Target, a DUF423-domain-containing protein from leotiomyceta (possibly a single domain of it): MAPPFWTIGCIYGASSVMLGAFGAHGLKKHIADPQRIANWGTAAQYQLIHSAVLTLASVAAPQNTLAMGLLTAGMTMFSGSLYLLTLDPQRWKWMGPVTPIGGLCLIAGWGVLAWRGKLVVPRAH

Starting design, a minibinder of 66 residues: NEQLQIVQAFQQILQIIAQKVQQRLDEKEAEGDEENEEEIARLKVILVAIKGEQFLLQVFEKFLQQ

Predicted structure:
């Protein structure tokens, strides 16, 4: 049975590829402001990177649930807020503070991963 | 258009996954064993994450339909 963070990592990774591809090829047709397009690209890039880290951590450091929770919450808040703010800034402007909070969660997730868990190479007997 | 179809297909996949996770969650809660408490918590986290992505994609779908 795959750990739950493996599943979350795979879903977030797949979502980030789809959303990033749209930003690269389609978003310019709908949004003129290059800063909003850049923010979307940042959101997809961070989500893809940290989803891969989360998936790896689910196998290599499965007991470090604090780090994996922080990475999940961080991706959801950081990338999620940037996507929504890009799509409709007037409706989602209240999410402005969520982005830096999500960033702090990602930073904390990396820190806890480094502190409480190392990548472990399995040794077969 | 192709972009809307891709988003709608991904939403359908997420809905199927959410339904299977919800069914397993309901199953484990009905059993009532304390041994299931960790699995129940993990399934709840998965479900919240999936529902968050579904919400985002609903907003995105509405944007594409404008």

The site is a largely helical, hydrophobic surface. The binder's first helix lies against target I11, A14, S15, M18 and F22. Its second runs from target P4 and I8, past the polar groups of Y12, S15 and Q47, to a patch that includes F22, H30, W40 and L87. Every structure and binding effect here is computed, and none is measured. Substitutions are always in the binder, and each variant is built from and compared with the incumbent, the best design so far.

With F63I, predicted binding drops sharply. Binder F63, on the second helix, rests against target L27, H30, I31 and L87, whereas the isoleucine variant has no reliable pose. Isoleucine is hydrophobic too, but its shorter, branched shape probably cannot cover the same surface.

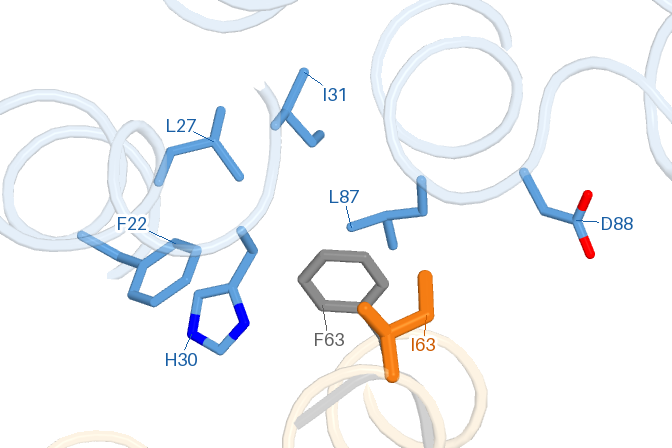
F63I laid onto the earlier pose near target L27, H30, I31 and L87, with the old side chain gray, the new one orange and target residues blue. These views use one predicted model apiece and draw its polar contacts as dashes; the discussion ignores those that don't recur across predictions.

A49W is predicted to compromise binding. The small binder A49 sits against target I8 and Y12, and with tryptophan there the complex cannot be modelled confidently. The bulky ring system may simply need more room than the helices leave.

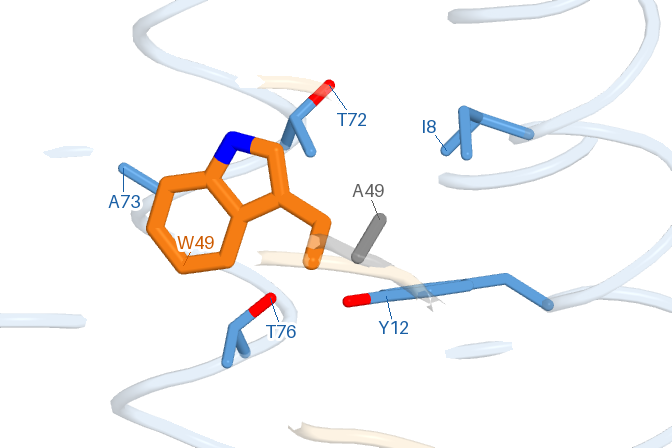
A49W beside target I8, Y12 and T76.

The R42Y variant is expected to bind about as well. Binder R42 touches target P4 at one end of the site; tyrosine keeps that contact and also reaches target M1 and T65. Covering more of this edge brings no evident benefit, so the starting design remains the incumbent.

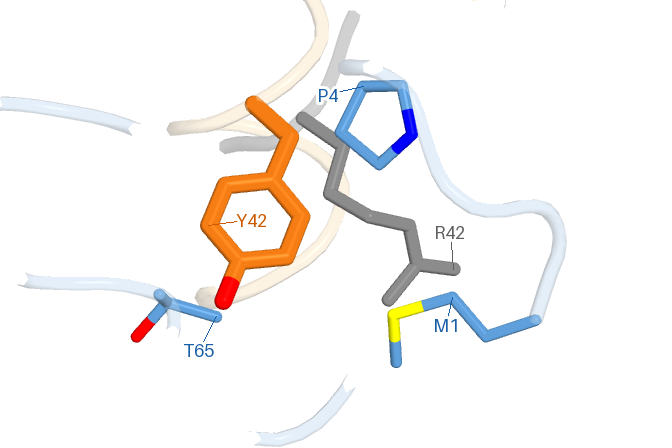
R42Y with target M1, P4 and T65.

When F60L and F63L are combined, computed binding goes down steeply. Binder F60 lies among target L19, F22, W40 and L87, next to the patch under binder F63. The double variant has no dependable pose. Leucines presumably fill this region less well than rings, though the loss cannot be divided between the substitutions.

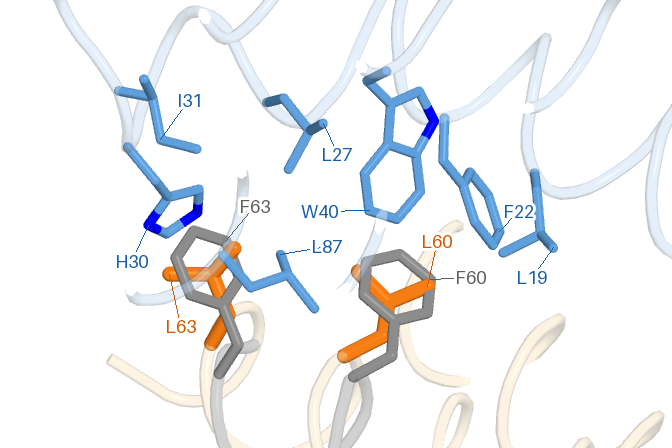
F60L and F63L near target L19, F22, H30, W40 and L87.

F63Y appears to weaken binding in the prediction, though less than F63I does. Tyrosine retains the ring that meets target L27, H30, I31 and L87, yet the variant's placement is uncertain. Its added hydroxyl may be hard to accommodate among mostly nonpolar neighbours.

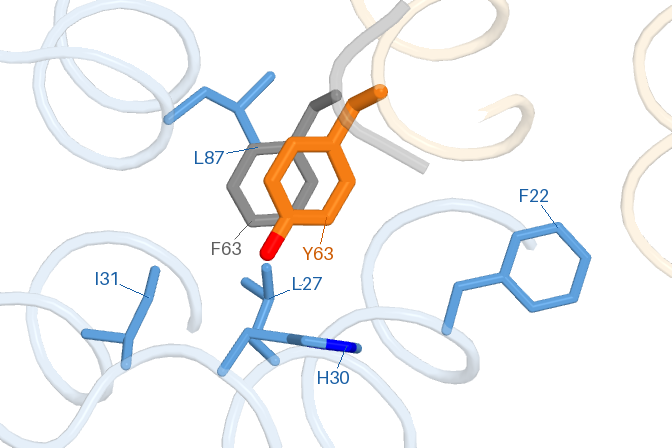
F63Y beside target L27, H30, I31 and L87.

The F63H variant is modelled as binding far worse, again without a trustworthy pose. Histidine offers the same target patch a smaller, more polar ring. Taken together, the substitutions at binder position 63 suggest that both the shape and the nonpolar character of phenylalanine matter.

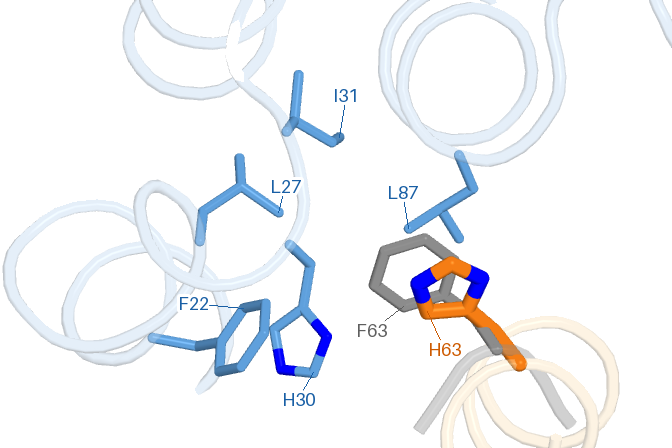
F63H laid onto the earlier pose near target L27, H30, I31 and L87.

For A49I, predicted binding stays put. Isoleucine keeps alanine's contacts with target I8 and Y12 and adds I11. The second helix gains contacts elsewhere, while binder I6 loses target M18 and binder F10 loses target A14 and S15. There seems to be room for moderate growth here, with no net reward, and alanine stays.

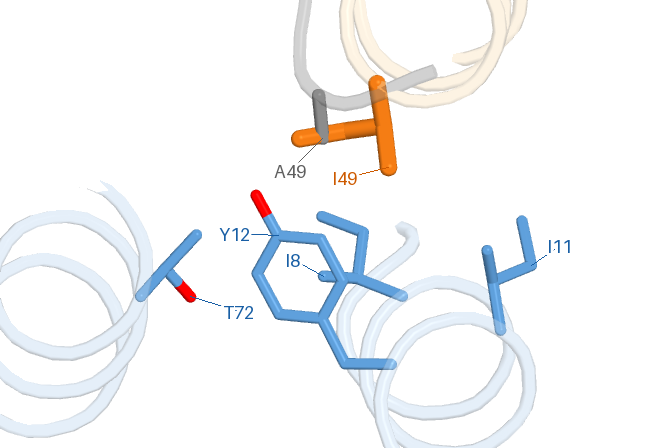
A49I against target I8, I11 and Y12.

Together, R24W and V45E appear neutral in the prediction. Binder R24, on the first helix, touches target M1, but W24 meets target F22, L27, H30 and L87 at the opposite end of the site. Binder V45 grazes target F5 and I8, while E45 finds no lasting partner. The binder has changed pose, so this result says little about either substitution in the original arrangement, and neither is kept.

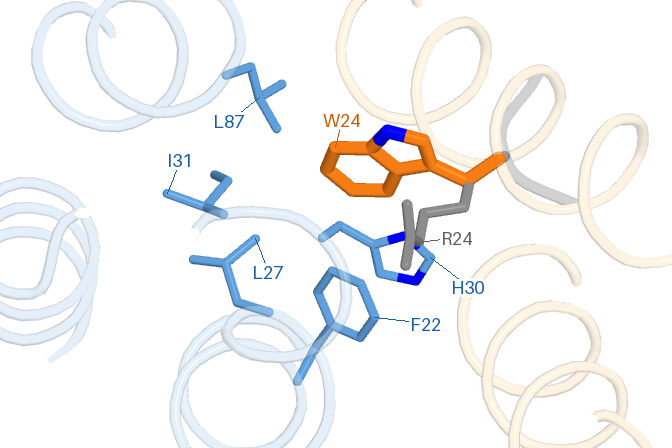
R24W with the old binder laid onto the new pose, near target F22, L27, H30 and L87.

The E53D variant is expected to bind much like the incumbent. Binder E53 lies against target Y12 and hydrogen-bonds to target S15 and Q47. The shorter aspartate keeps Y12 and S15 but gives up Q47, which suggests that bond is dispensable. Glutamate is retained.

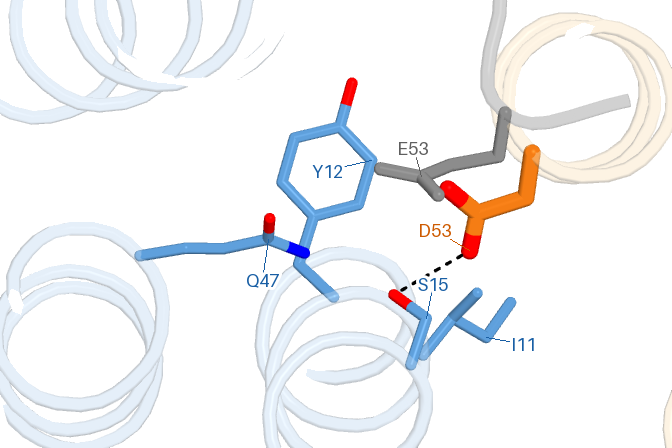
E53D with target Y12, S15 and Q47.

With L57M, computed binding goes up. Binder L57 touches target M18, and the longer, more flexible methionine reaches both M18 and L19, plausibly fitting the hydrophobic middle of the site better. The gain comes even though binder F10, E53 and F63 lose their links to target A14, Q47 and L27, respectively. This variant becomes the incumbent.

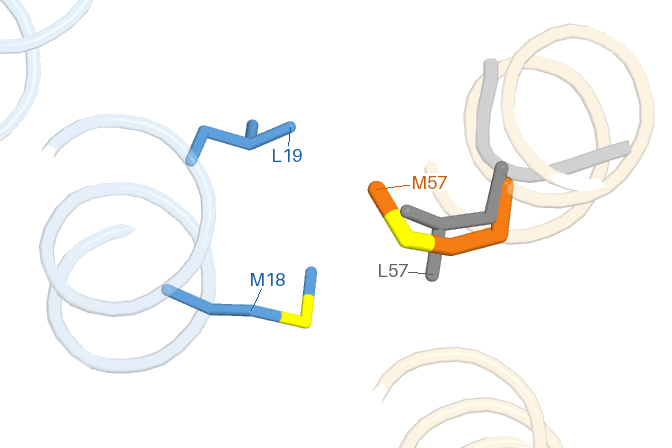
L57M against target M18 and L19.

L56I is predicted to compromise binding. Binder L56 rests on target Y83 and L84; isoleucine keeps both and adds G80. Hydrogen bonds appear from the binder's A49 backbone to target Y12 and from binder E53 to target Q47, while binder L64 leaves target F22. These contacts do not readily explain the decline, although branching close to the backbone may suit the helix less well.

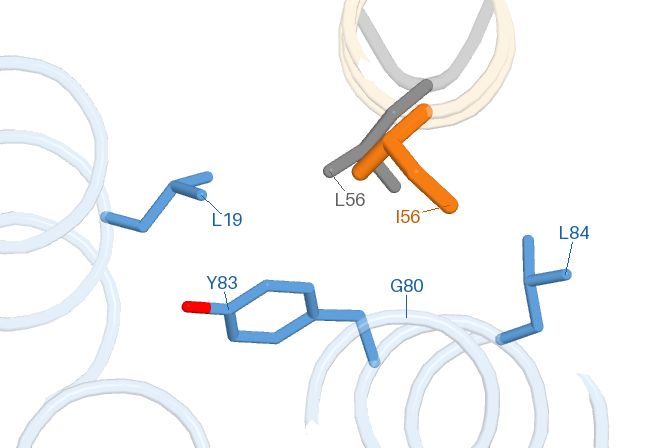
L56I beside target G80, Y83 and L84.

The Q8R variant is modelled as binding about equally well. Neither glutamine nor arginine at this first-helix position holds a contact with the target, so the new charge probably has nothing to act on. It is not carried forward.

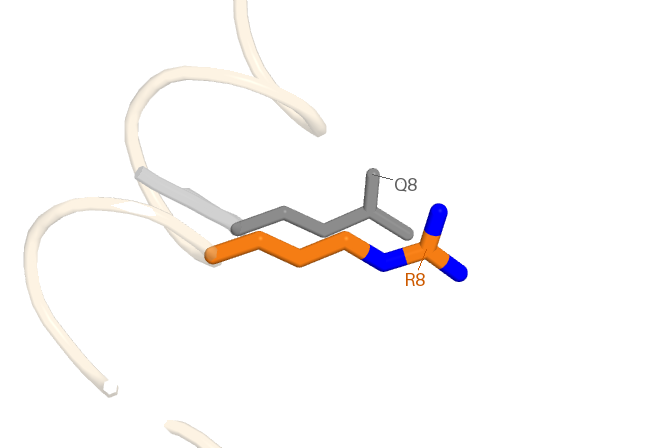
Q8R, with no target residue close enough to be drawn.

On making V59Y, predicted binding falls. Binder V59 touches target L84; tyrosine extends to target L87, D88 and W92 as well, hydrogen-bonding to the last two. Meanwhile binder I17, I46 and L56 lose target I11, I8 and L84, respectively. Despite some gains elsewhere, the larger side chain may secure its own contacts at the expense of the overall fit.

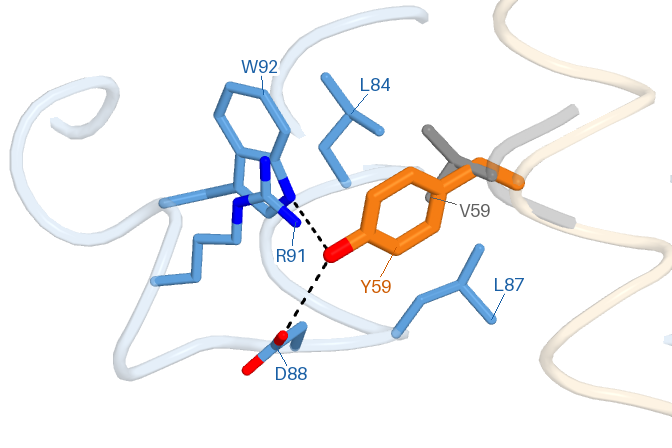
V59Y among target L84, L87, D88 and W92.

V7E appears to reduce binding in the prediction. Binder V7, on the first helix, only brushes target M18, while glutamate presses against it. Nearby packing rearranges, with binder Q3 and F60 both losing target F22. A carboxylate beside a nonpolar side chain may pay for shedding water without gaining a polar partner.

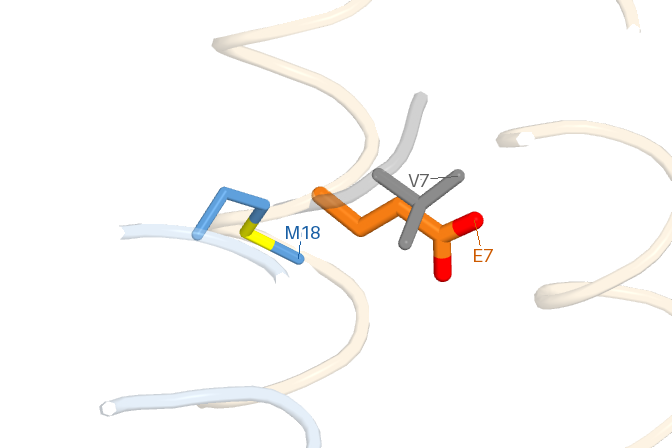
V7E next to target M18.

The F60Q variant is expected to bind far worse. The ring that lies among target L19, F22, W40 and L87 gives way to a polar amide, and no convincing pose remains. Binder position 60 is changed alone here, supporting the inference that this pocket needs a large nonpolar occupant.

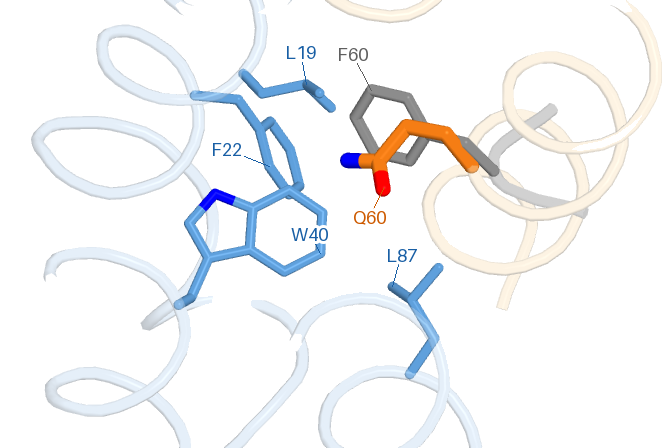
F60Q laid onto the earlier pose near target L19, F22, W40 and L87.

With Q3D and G52F together, computed binding rises. Binder position 3 touches target F22 both before and after. Binder G52 has no stable contact, whereas F52 reaches target T76, and binder F55 picks up target L84. The added hydrophobic surface is an attractive explanation, but neither substitution is tested alone against the previous design. Both enter the incumbent.

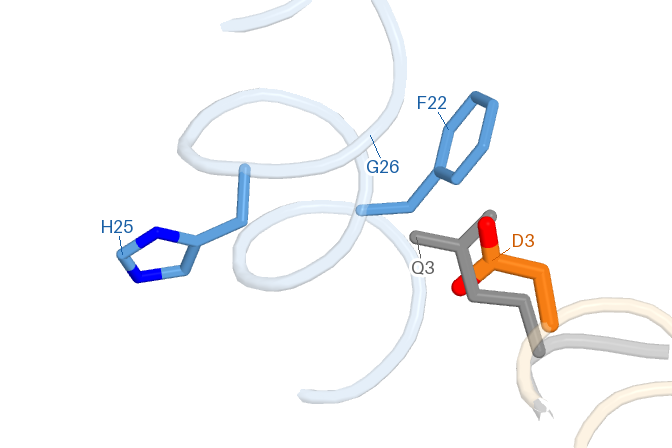
Q3D near target F22, H25 and G26.

F52E is predicted to weaken binding. Where binder F52 sits against target T76, glutamate only skims T76 and Y12, and binder F55 loses target L84 again. This suggests that a nonpolar ring suits the spot better than a charge, though it does not settle which substitution drove the preceding gain.

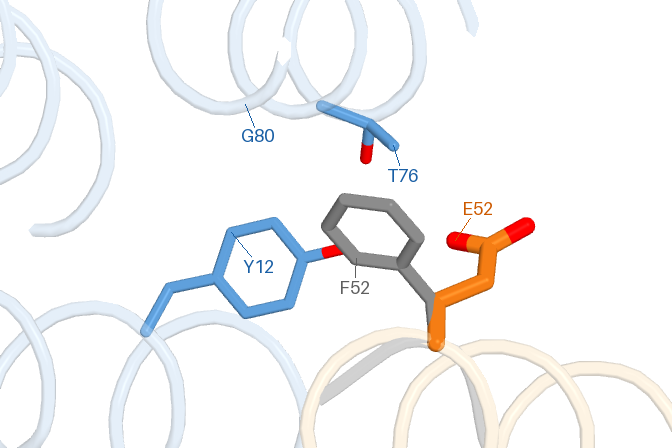
F52E near target Y12, T76 and G80.

The R42D variant is modelled as binding better and becomes the incumbent. Arginine and aspartate both touch target P4, so the contacts do not explain the improvement. Since tyrosine made little difference earlier, merely removing the positive charge seems insufficient. A short acidic side chain may suit the target's nearby amino terminus, but that is conjecture.

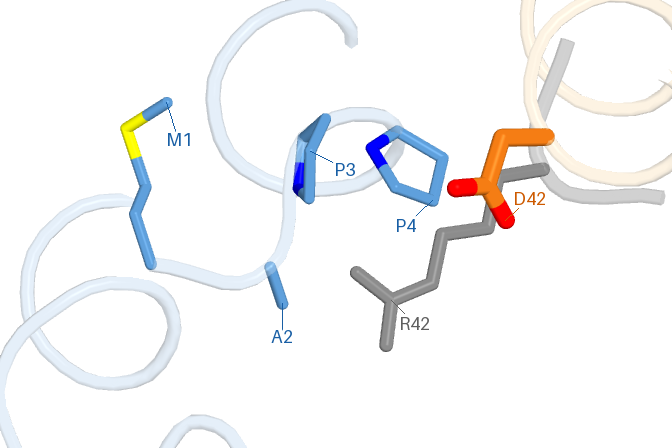
R42D beside target M1, A2, P3 and P4.

The best design overall carries Q3D, R42D, G52F and L57M, has a confidently modelled interface, and is predicted to bind far better than the start.

Final design: NEDLQIVQAFQQILQIIAQKVQQRLDEKEAEGDEENEEEIADLKVILVAIKFEQFLMQVFEKFLQQ

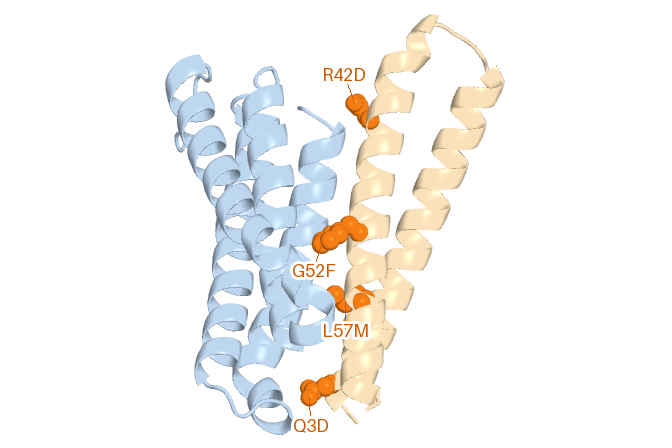
The whole final complex, with the target pale blue, the binder pale orange and side chains that differ from the start as orange spheres.

For this target, the predictions favor a closely fitted, mostly nonpolar second helix. Keep phenylalanine at binder position 60, against target L19, F22, W40 and L87, and at 63, against target H30, I31 and L87. In the middle, they favor methionine at binder position 57 for target M18 and L19, leucine at 56 for target Y83 and L84, and a compact valine at 59 for target L84. Binder position 52 does well with phenylalanine, an advance obtained alongside Q3D. Either acidic residue at binder position 53 can hydrogen-bond to target S15, alanine or isoleucine serves at 49, and aspartate is preferred at 42. On the first helix, binder I6, F10 and I17 supply further nonpolar contacts, though their importance is untested.

The predictions argue against smaller or more polar replacements for binder F60 and F63, large rings at 49 and 59, isoleucine at 56, and glutamate at 7 or 52. Extra contacts and hydrogen bonds do not by themselves improve predicted binding, so judge each substitution by how the whole interface fits afterwards.